Fitting a nanobody to a helical face of a DUF86 protein

How does a binder grip a surface that is partly oily and partly charged? That was the problem posed by our target, a DUF86 domain-containing protein from Hyphomicrobiales. The site was built mostly from helices, with aliphatic and aromatic side chains lying among acidic and other polar ones. Covering a nonpolar group releases water and generally helps, whereas covering a charged one carries a cost unless something replaces the water it loses. All the structures and binding effects you will meet here were computed, and none was measured.

The target had this sequence: MLDIRGEIAGIRDLTKDVAFETFAGSWAMTRAVQHALLIIAEAAKHVPPDLKALEPSVPWRQIYGLGNMLRHEYRRIDPVVVWSVVTDHLASLDAAAAAIHDRVPDE

The starting binder was this nanobody of 116 residues: EVQLVESGGGLVQPGRSLTLSCAASGFTVSEYTMGWYRQAPGKQRELVAAILRSRTIYADSVKGRFTISRDNAKNSIYLQMNSLRPEDTALYYCAAPGPWNAYFYWGQGTQVTVSS

Structure prediction before any mutation:
């Protein structure tokens, strides 16, 4: 869970006050955000099923699908889709990751 | 089953206007990022406009001329195209990427031709 939340925080810091056009035109920003999303997807894949069941509103399978596309078809990823995840979907995943983390002992 | 159906294309003179429509079924347009893409002959498909939950995105070449909108009651999105130019000639597609881009849904496309 800390990996998921850490990557989300990094994406938020990088994209704060950034216009879509600046993001989409930046080779560096698009690669950094896509890599962070790959790490998020990989970490989500390794969350135990009983913990995933605590947050059934998270679209776990779709998150795995994005990770698969980032690994195998990264040149076909539309910047609008990446940006929509950043602007519309990271907050709910972060909240879910926090809720799962609170239910797990600190070690 | 997800379906996207575009309509409203046609042949128009430069400087005129068209409104494209995209009716969606199988999902709720208000919950998803949706967009209009176009492909001119011999070119790659490019984004024209997108509508996210809280904002809209436009390609630089259409800013100030095109407007994307959403009608939740009709489960549809629209593209209002004003001040059309010959370089706007293309096949226009409605698209609905999933929330985490697990898959794309595409319409069949509607042709827009801007010619004297």

I number residues sequentially along each chain, without an antibody numbering scheme. A script chose the swaps, all in the binder, and made each mutant from the best design so far, which I will call the incumbent. The first incumbent was the starting nanobody, which could not be placed on the target with any confidence.

We began in the third binding loop, CDR3, where the N101->Y mutant was predicted to bind less avidly than the incumbent. Neither version had a reliable pose, so I cannot explain the loss from contacts.

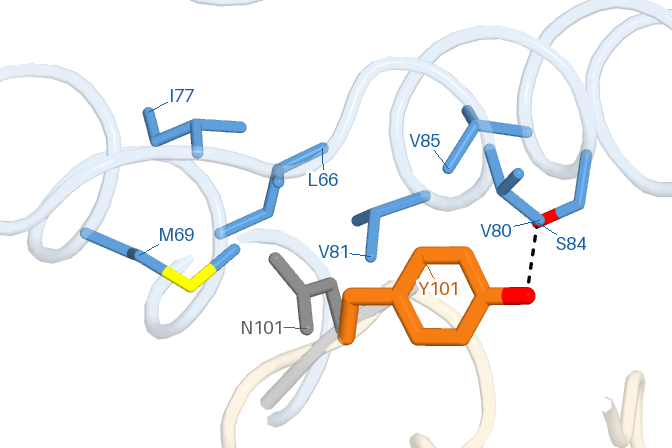
The N101->Y swap, with the old side chain in gray, the new one in orange and target residues including L66, M69 and V81 in blue. These views use one predicted model apiece and draw its polar contacts as dashes; the text goes by what most predictions agree on, which may be fewer bonds.

As a result of L52->F, in CDR2, predicted affinity was lost. A branched side chain became an aromatic ring, but with the binder still unsettled there was no telling what that ring faced.

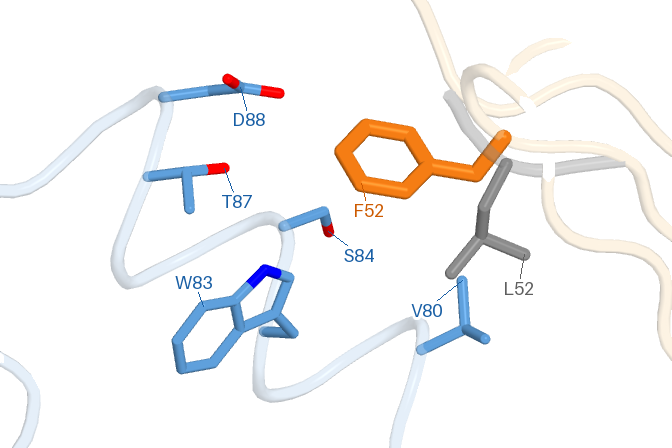
L52->F near target V80, W83 and S84, with the old binder laid onto the new pose.

For I57->F, also in CDR2, the computed change in binding was a decrease. Here too the placement was too uncertain to suggest a cause.

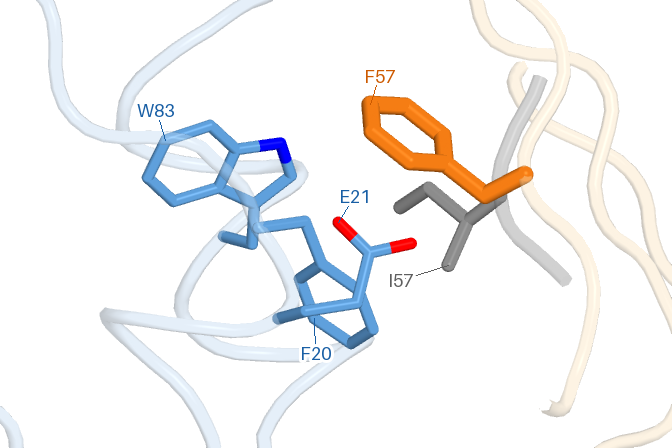
I57->F with target F20, E21 and W83.

Against the incumbent, the CDR1 mutant T33->P lost on predicted affinity. Proline removes a backbone hydrogen-bond donor and might have distorted the loop, although no dependable pose supported that guess.

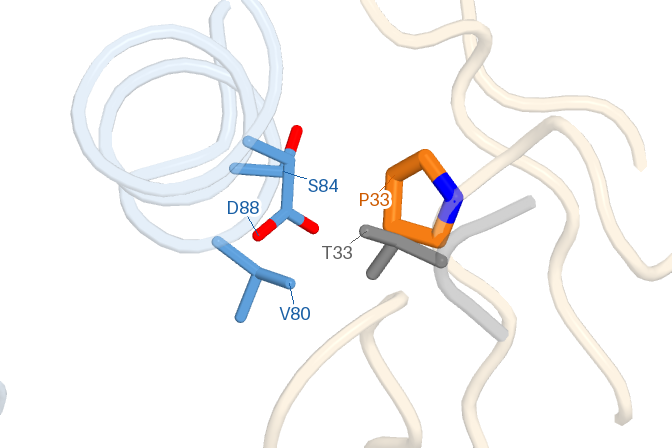
T33->P with target V80, S84 and D88.

The F104->I mutant, in CDR3, was expected to bind about as well as the incumbent. Trading the ring for a smaller nonpolar group left the pose unresolved, and phenylalanine stayed.

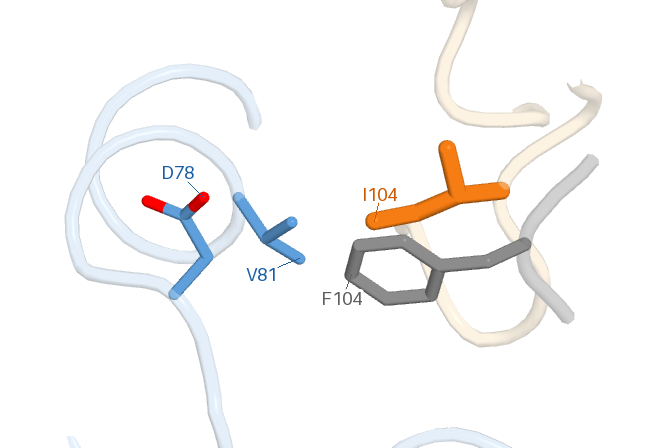
F104->I with target D78 and V81.

With R53->Y, in CDR2, modelled affinity fell. The swap removed a positive charge, which might matter near acidic residues, but there were no trustworthy contacts to compare. The starting nanobody remained the incumbent.

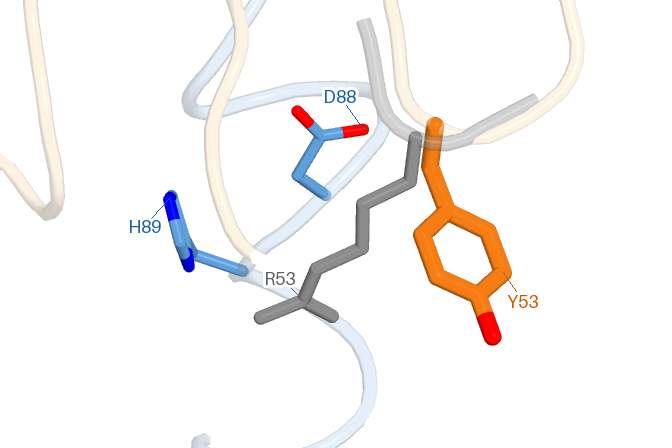
R53->Y with target D88 and H89.

For N101->T, back in CDR3, the computed change in binding was a large increase, and this mutant became the incumbent. The binder now had a credible pose, yet its T101 only grazed target L66 and V81. Such light contact hardly explained the gain. Perhaps the small, beta-branched threonine favored a loop shape that neither asparagine nor the bulky tyrosine supported.

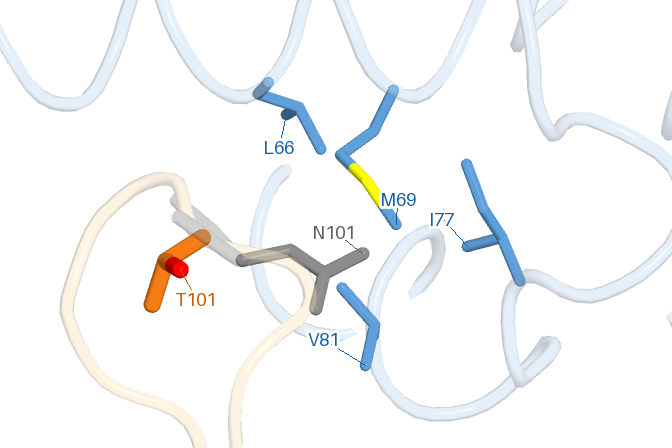
N101->T with target L66, M69, I77 and V81.

Against that new incumbent, G98->P won on predicted affinity and was carried forward. Neither residue at this CDR3 position touched the target consistently. Elsewhere, however, binder R53 gained a hydrogen bond to the backbone of target D88. Glycine is the most flexible residue and proline the most constrained, so I infer that a stiffer loop may have helped seat the rest of the binder.

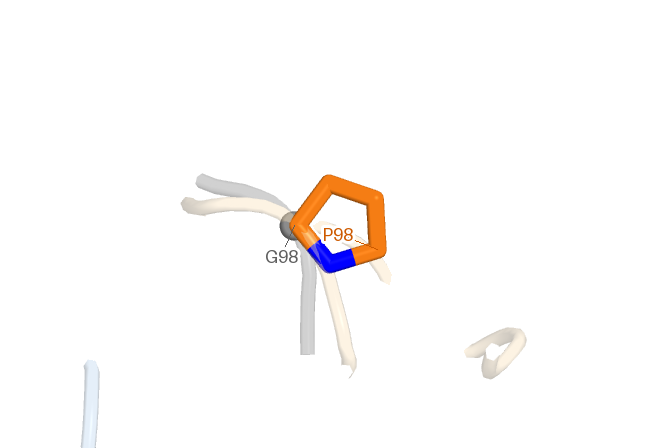
G98->P, with no target residue near enough to be drawn.

Next door, the P99->S mutant was predicted to bind far less avidly than the incumbent. Binder P99 had rested against target H89, and with serine the whole complex became uncertain again. The proline probably supplied both a nonpolar surface for the histidine ring and a restraint on the loop.

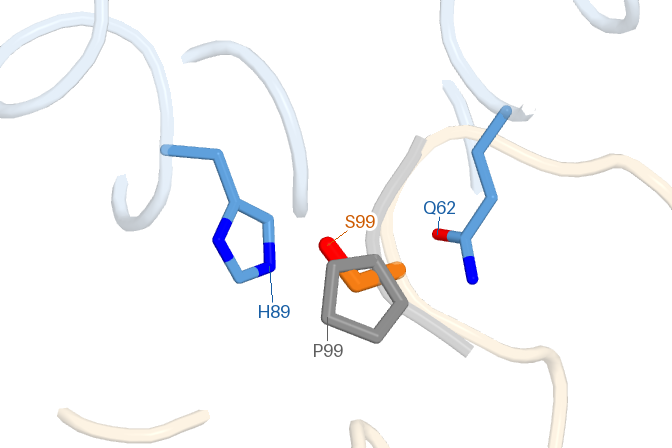
P99->S with target Q62 and H89.

As a result of I57->V, in CDR2, modelled affinity was lost. Both side chains lay against target F20, so the partner alone did not explain it. Valine is one carbon shorter and may have covered that ring less well. Size was probably not the whole story, since the larger phenylalanine had also lost here, albeit in a binder with no settled pose.

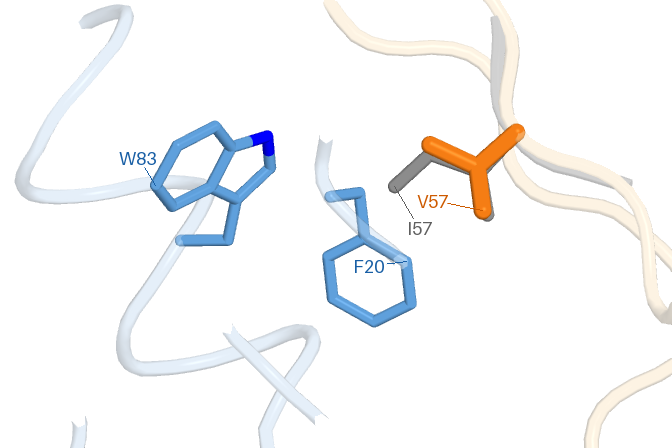
I57->V with target F20 and W83.

For Y58->V together with P99->N, the computed change in binding was a large decrease. Binder position 58, in CDR2, just brushed target E21 before and after. In CDR3, N99 kept the packing against target H89 and even added a hydrogen bond to it. The serine result makes me suspect the missing proline, but this mutant could not separate the two swaps.

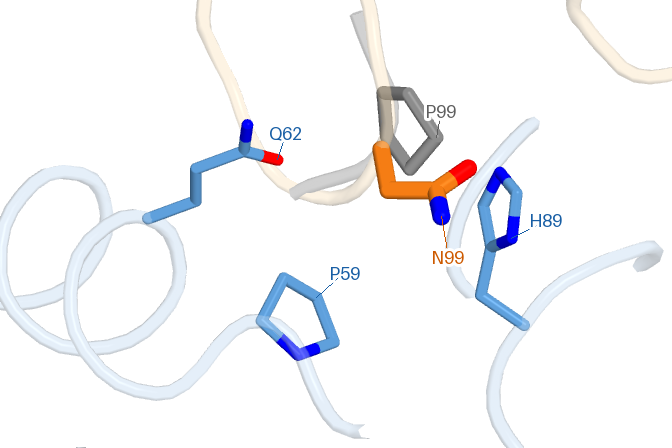
P99->N with target P59, Q62 and H89.

Against the incumbent, the CDR3 double mutant P99->E and F104->M lost heavily on predicted affinity. Binder E99 lay against target P59 and H89 and hydrogen-bonded to the histidine. Binder M104 still met target V81 but gave up the phenylalanine's contact with D78. Elsewhere, binder A102 picked up target I77, while binder L52 let go of target W83. Neither swap could be blamed alone, though once again new contacts at position 99 had not rescued a mutant lacking that proline.

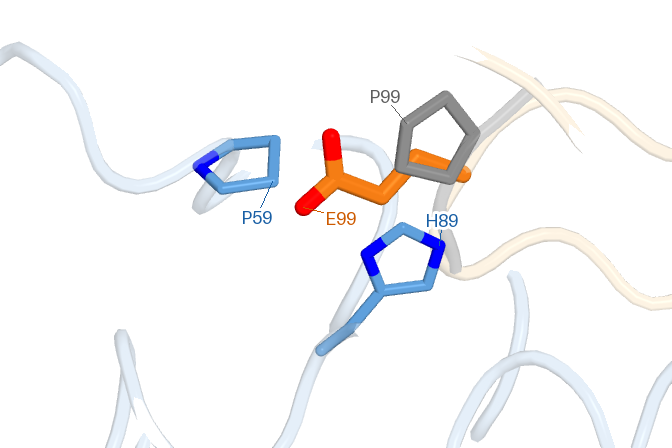
P99->E with target P59 and H89.

The W100->S mutant was expected to bind far less avidly than the incumbent. This CDR3 tryptophan had nestled among target L37, P59, Q62, I63, L66, V85, H89, L90 and L93, a largely nonpolar pocket. With serine, no convincing pose remained. A small hydroxyl side chain presumably left the pocket empty and deprived the binder of its anchor.

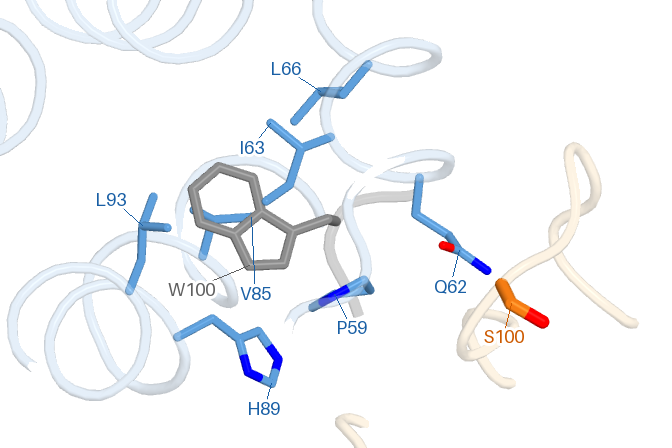
W100->S laid onto the earlier design's pose, with target residues including I63, L66, V85 and H89.

When L52->F came up again, now alongside T101 and P98, predicted affinity was gained, and the mutant took over as incumbent. Leucine had touched target W83, S84 and T87, whereas phenylalanine touched V80, W83 and S84. Reaching the nonpolar valine while staying against the tryptophan plausibly suited a broad aromatic ring. Remember that this same swap had lost in the starting nanobody. Its benefit apparently depended on a binder that was already seated.

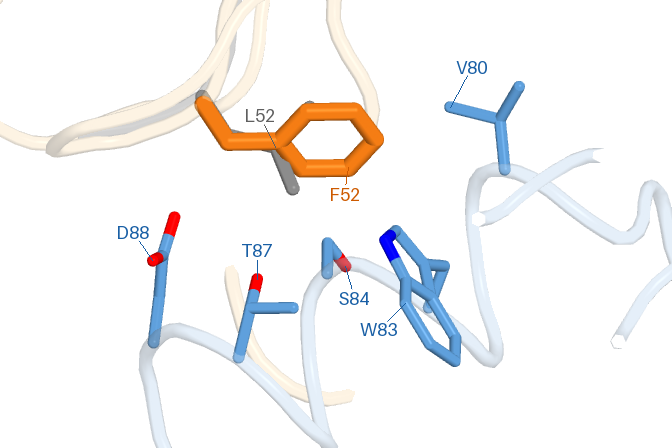
L52->F with target V80, W83, S84, T87 and D88.

For F52->R, the computed change in binding was a large decrease. The arginine left target V80, W83 and S84 for T87 and D88, forming a salt bridge with the aspartate. Binder T33 gained a hydrogen bond to that same D88 and binder T101 met target Q62, but binder R53 lost a backbone hydrogen bond to D88. My reading is that the new polar contacts, which must compete with water, could not repay the lost aromatic packing and the disturbance at R53.

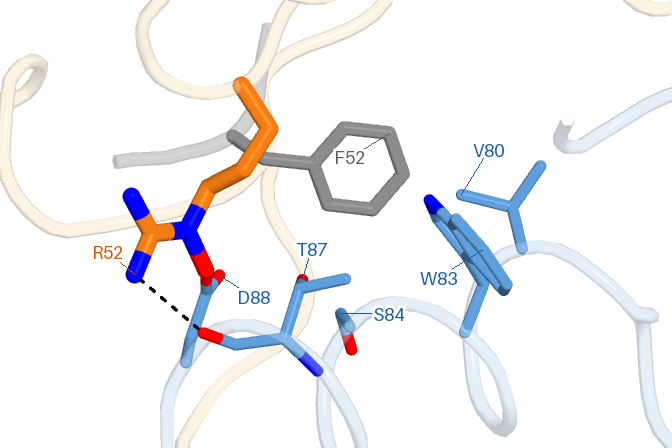
F52->R with target V80, W83, S84, T87 and D88.

Against the incumbent, the mutant carrying R55->E and P97->L won on predicted affinity, and both swaps were kept. In CDR2, R55 had only skimmed target W83 and T87, whereas E55 made a hydrogen bond to W83, whose ring NH is a natural partner for a carboxylate. In CDR3, L97 packed against target V81, which the proline had scarcely reached. Packing was also gained between binder W100 and target L66, binder T101 and target Q62, and binder F104 and target V80. Either swap, or both, could have been responsible.

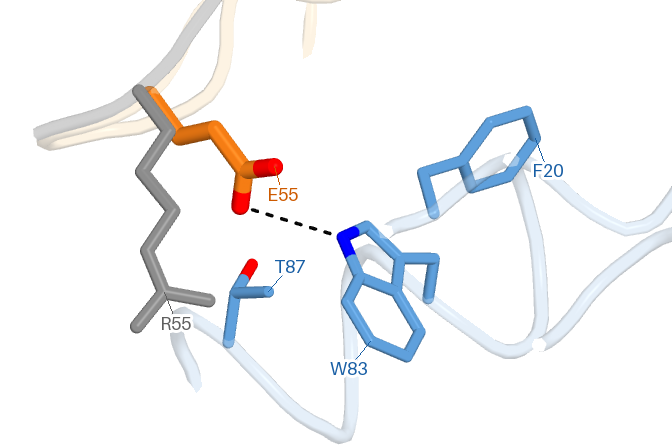
R55->E with target F20, W83 and T87.

The W100->V mutant was predicted to bind far less avidly than the incumbent. The tryptophan had still occupied its pocket, from target P59 and I63 across to L90 and L93, and with valine the binder could no longer be placed reliably. Taken with the serine result, this suggested that being nonpolar was not enough, and that the pocket needed something with the reach and breadth of an indole ring.

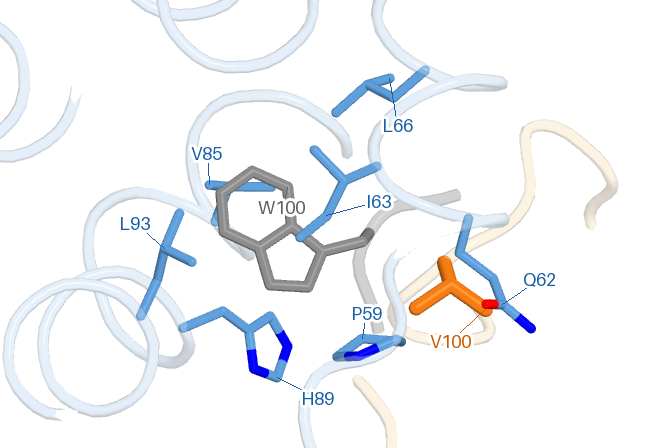
W100->V laid onto the earlier design's pose, with target residues including P59, I63, H89 and L93.

As a result of E31->T, in CDR1, modelled affinity was neither gained nor lost. Both residues made only glancing contact with target H89, as one might expect at the rim of an interface, and the incumbent kept its glutamate.

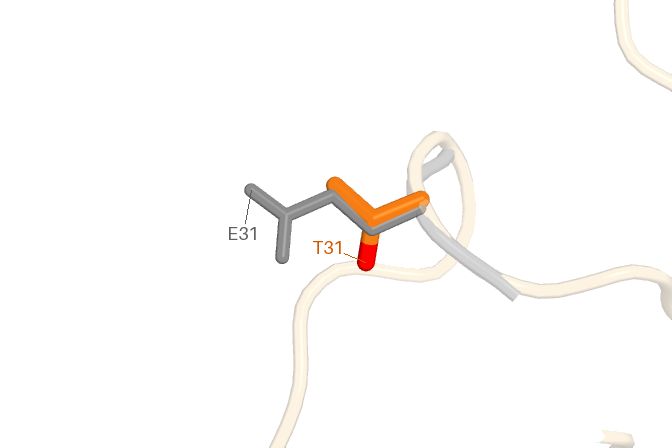
E31->T, with no target residue near enough to be drawn.

The best design overall therefore carried L52->F, R55->E, P97->L, G98->P and N101->T. It was predicted to bind far better than the starting nanobody, and its interface was modelled with confidence.

Its sequence was: EVQLVESGGGLVQPGRSLTLSCAASGFTVSEYTMGWYRQAPGKQRELVAAIFRSETIYADSVKGRFTISRDNAKNSIYLQMNSLRPEDTALYYCAALPPWTAYFYWGQGTQVTVSS

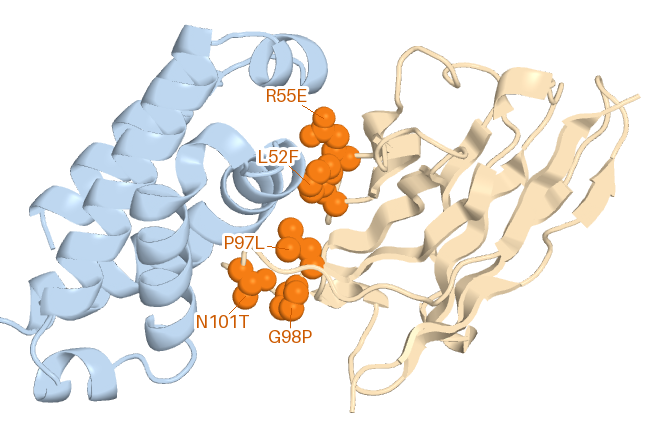
The whole final complex, with the target in pale blue, the binder in pale orange and the side chains that differ from the start as orange spheres.

So what did this target want from a binder? Above all, the predictions favored a tryptophan at binder position 100, filling the pocket around target I63, L66, V85 and L90. Around it they favored proline at 99 against target H89, with proline at 98 and threonine at 101, probably to shape the loop. Binder L97, A102, Y103 and F104 spread the packing over a patch that included target M69, V80 and V81.

In CDR2, the predictions favored an aromatic ring at 52 against target V80 and W83, isoleucine at 57 against target F20, and arginine at 53 hydrogen-bonded to target D88. Glutamate at 55, bonding to target W83, was favored in company with leucine at 97. The framework took part too, although no swap tested it: binder Y37 hydrogen-bonded to target D78, binder L47 lay on target F20 and V80, and binder K63 formed a salt bridge with target E21, which also had the like charge of binder D60 close by.

What the predictions disfavored was shrinking the side chain at binder position 100 or 57, replacing the proline at 99 with a polar residue, and trading the aromatic packing at 52 for a salt bridge.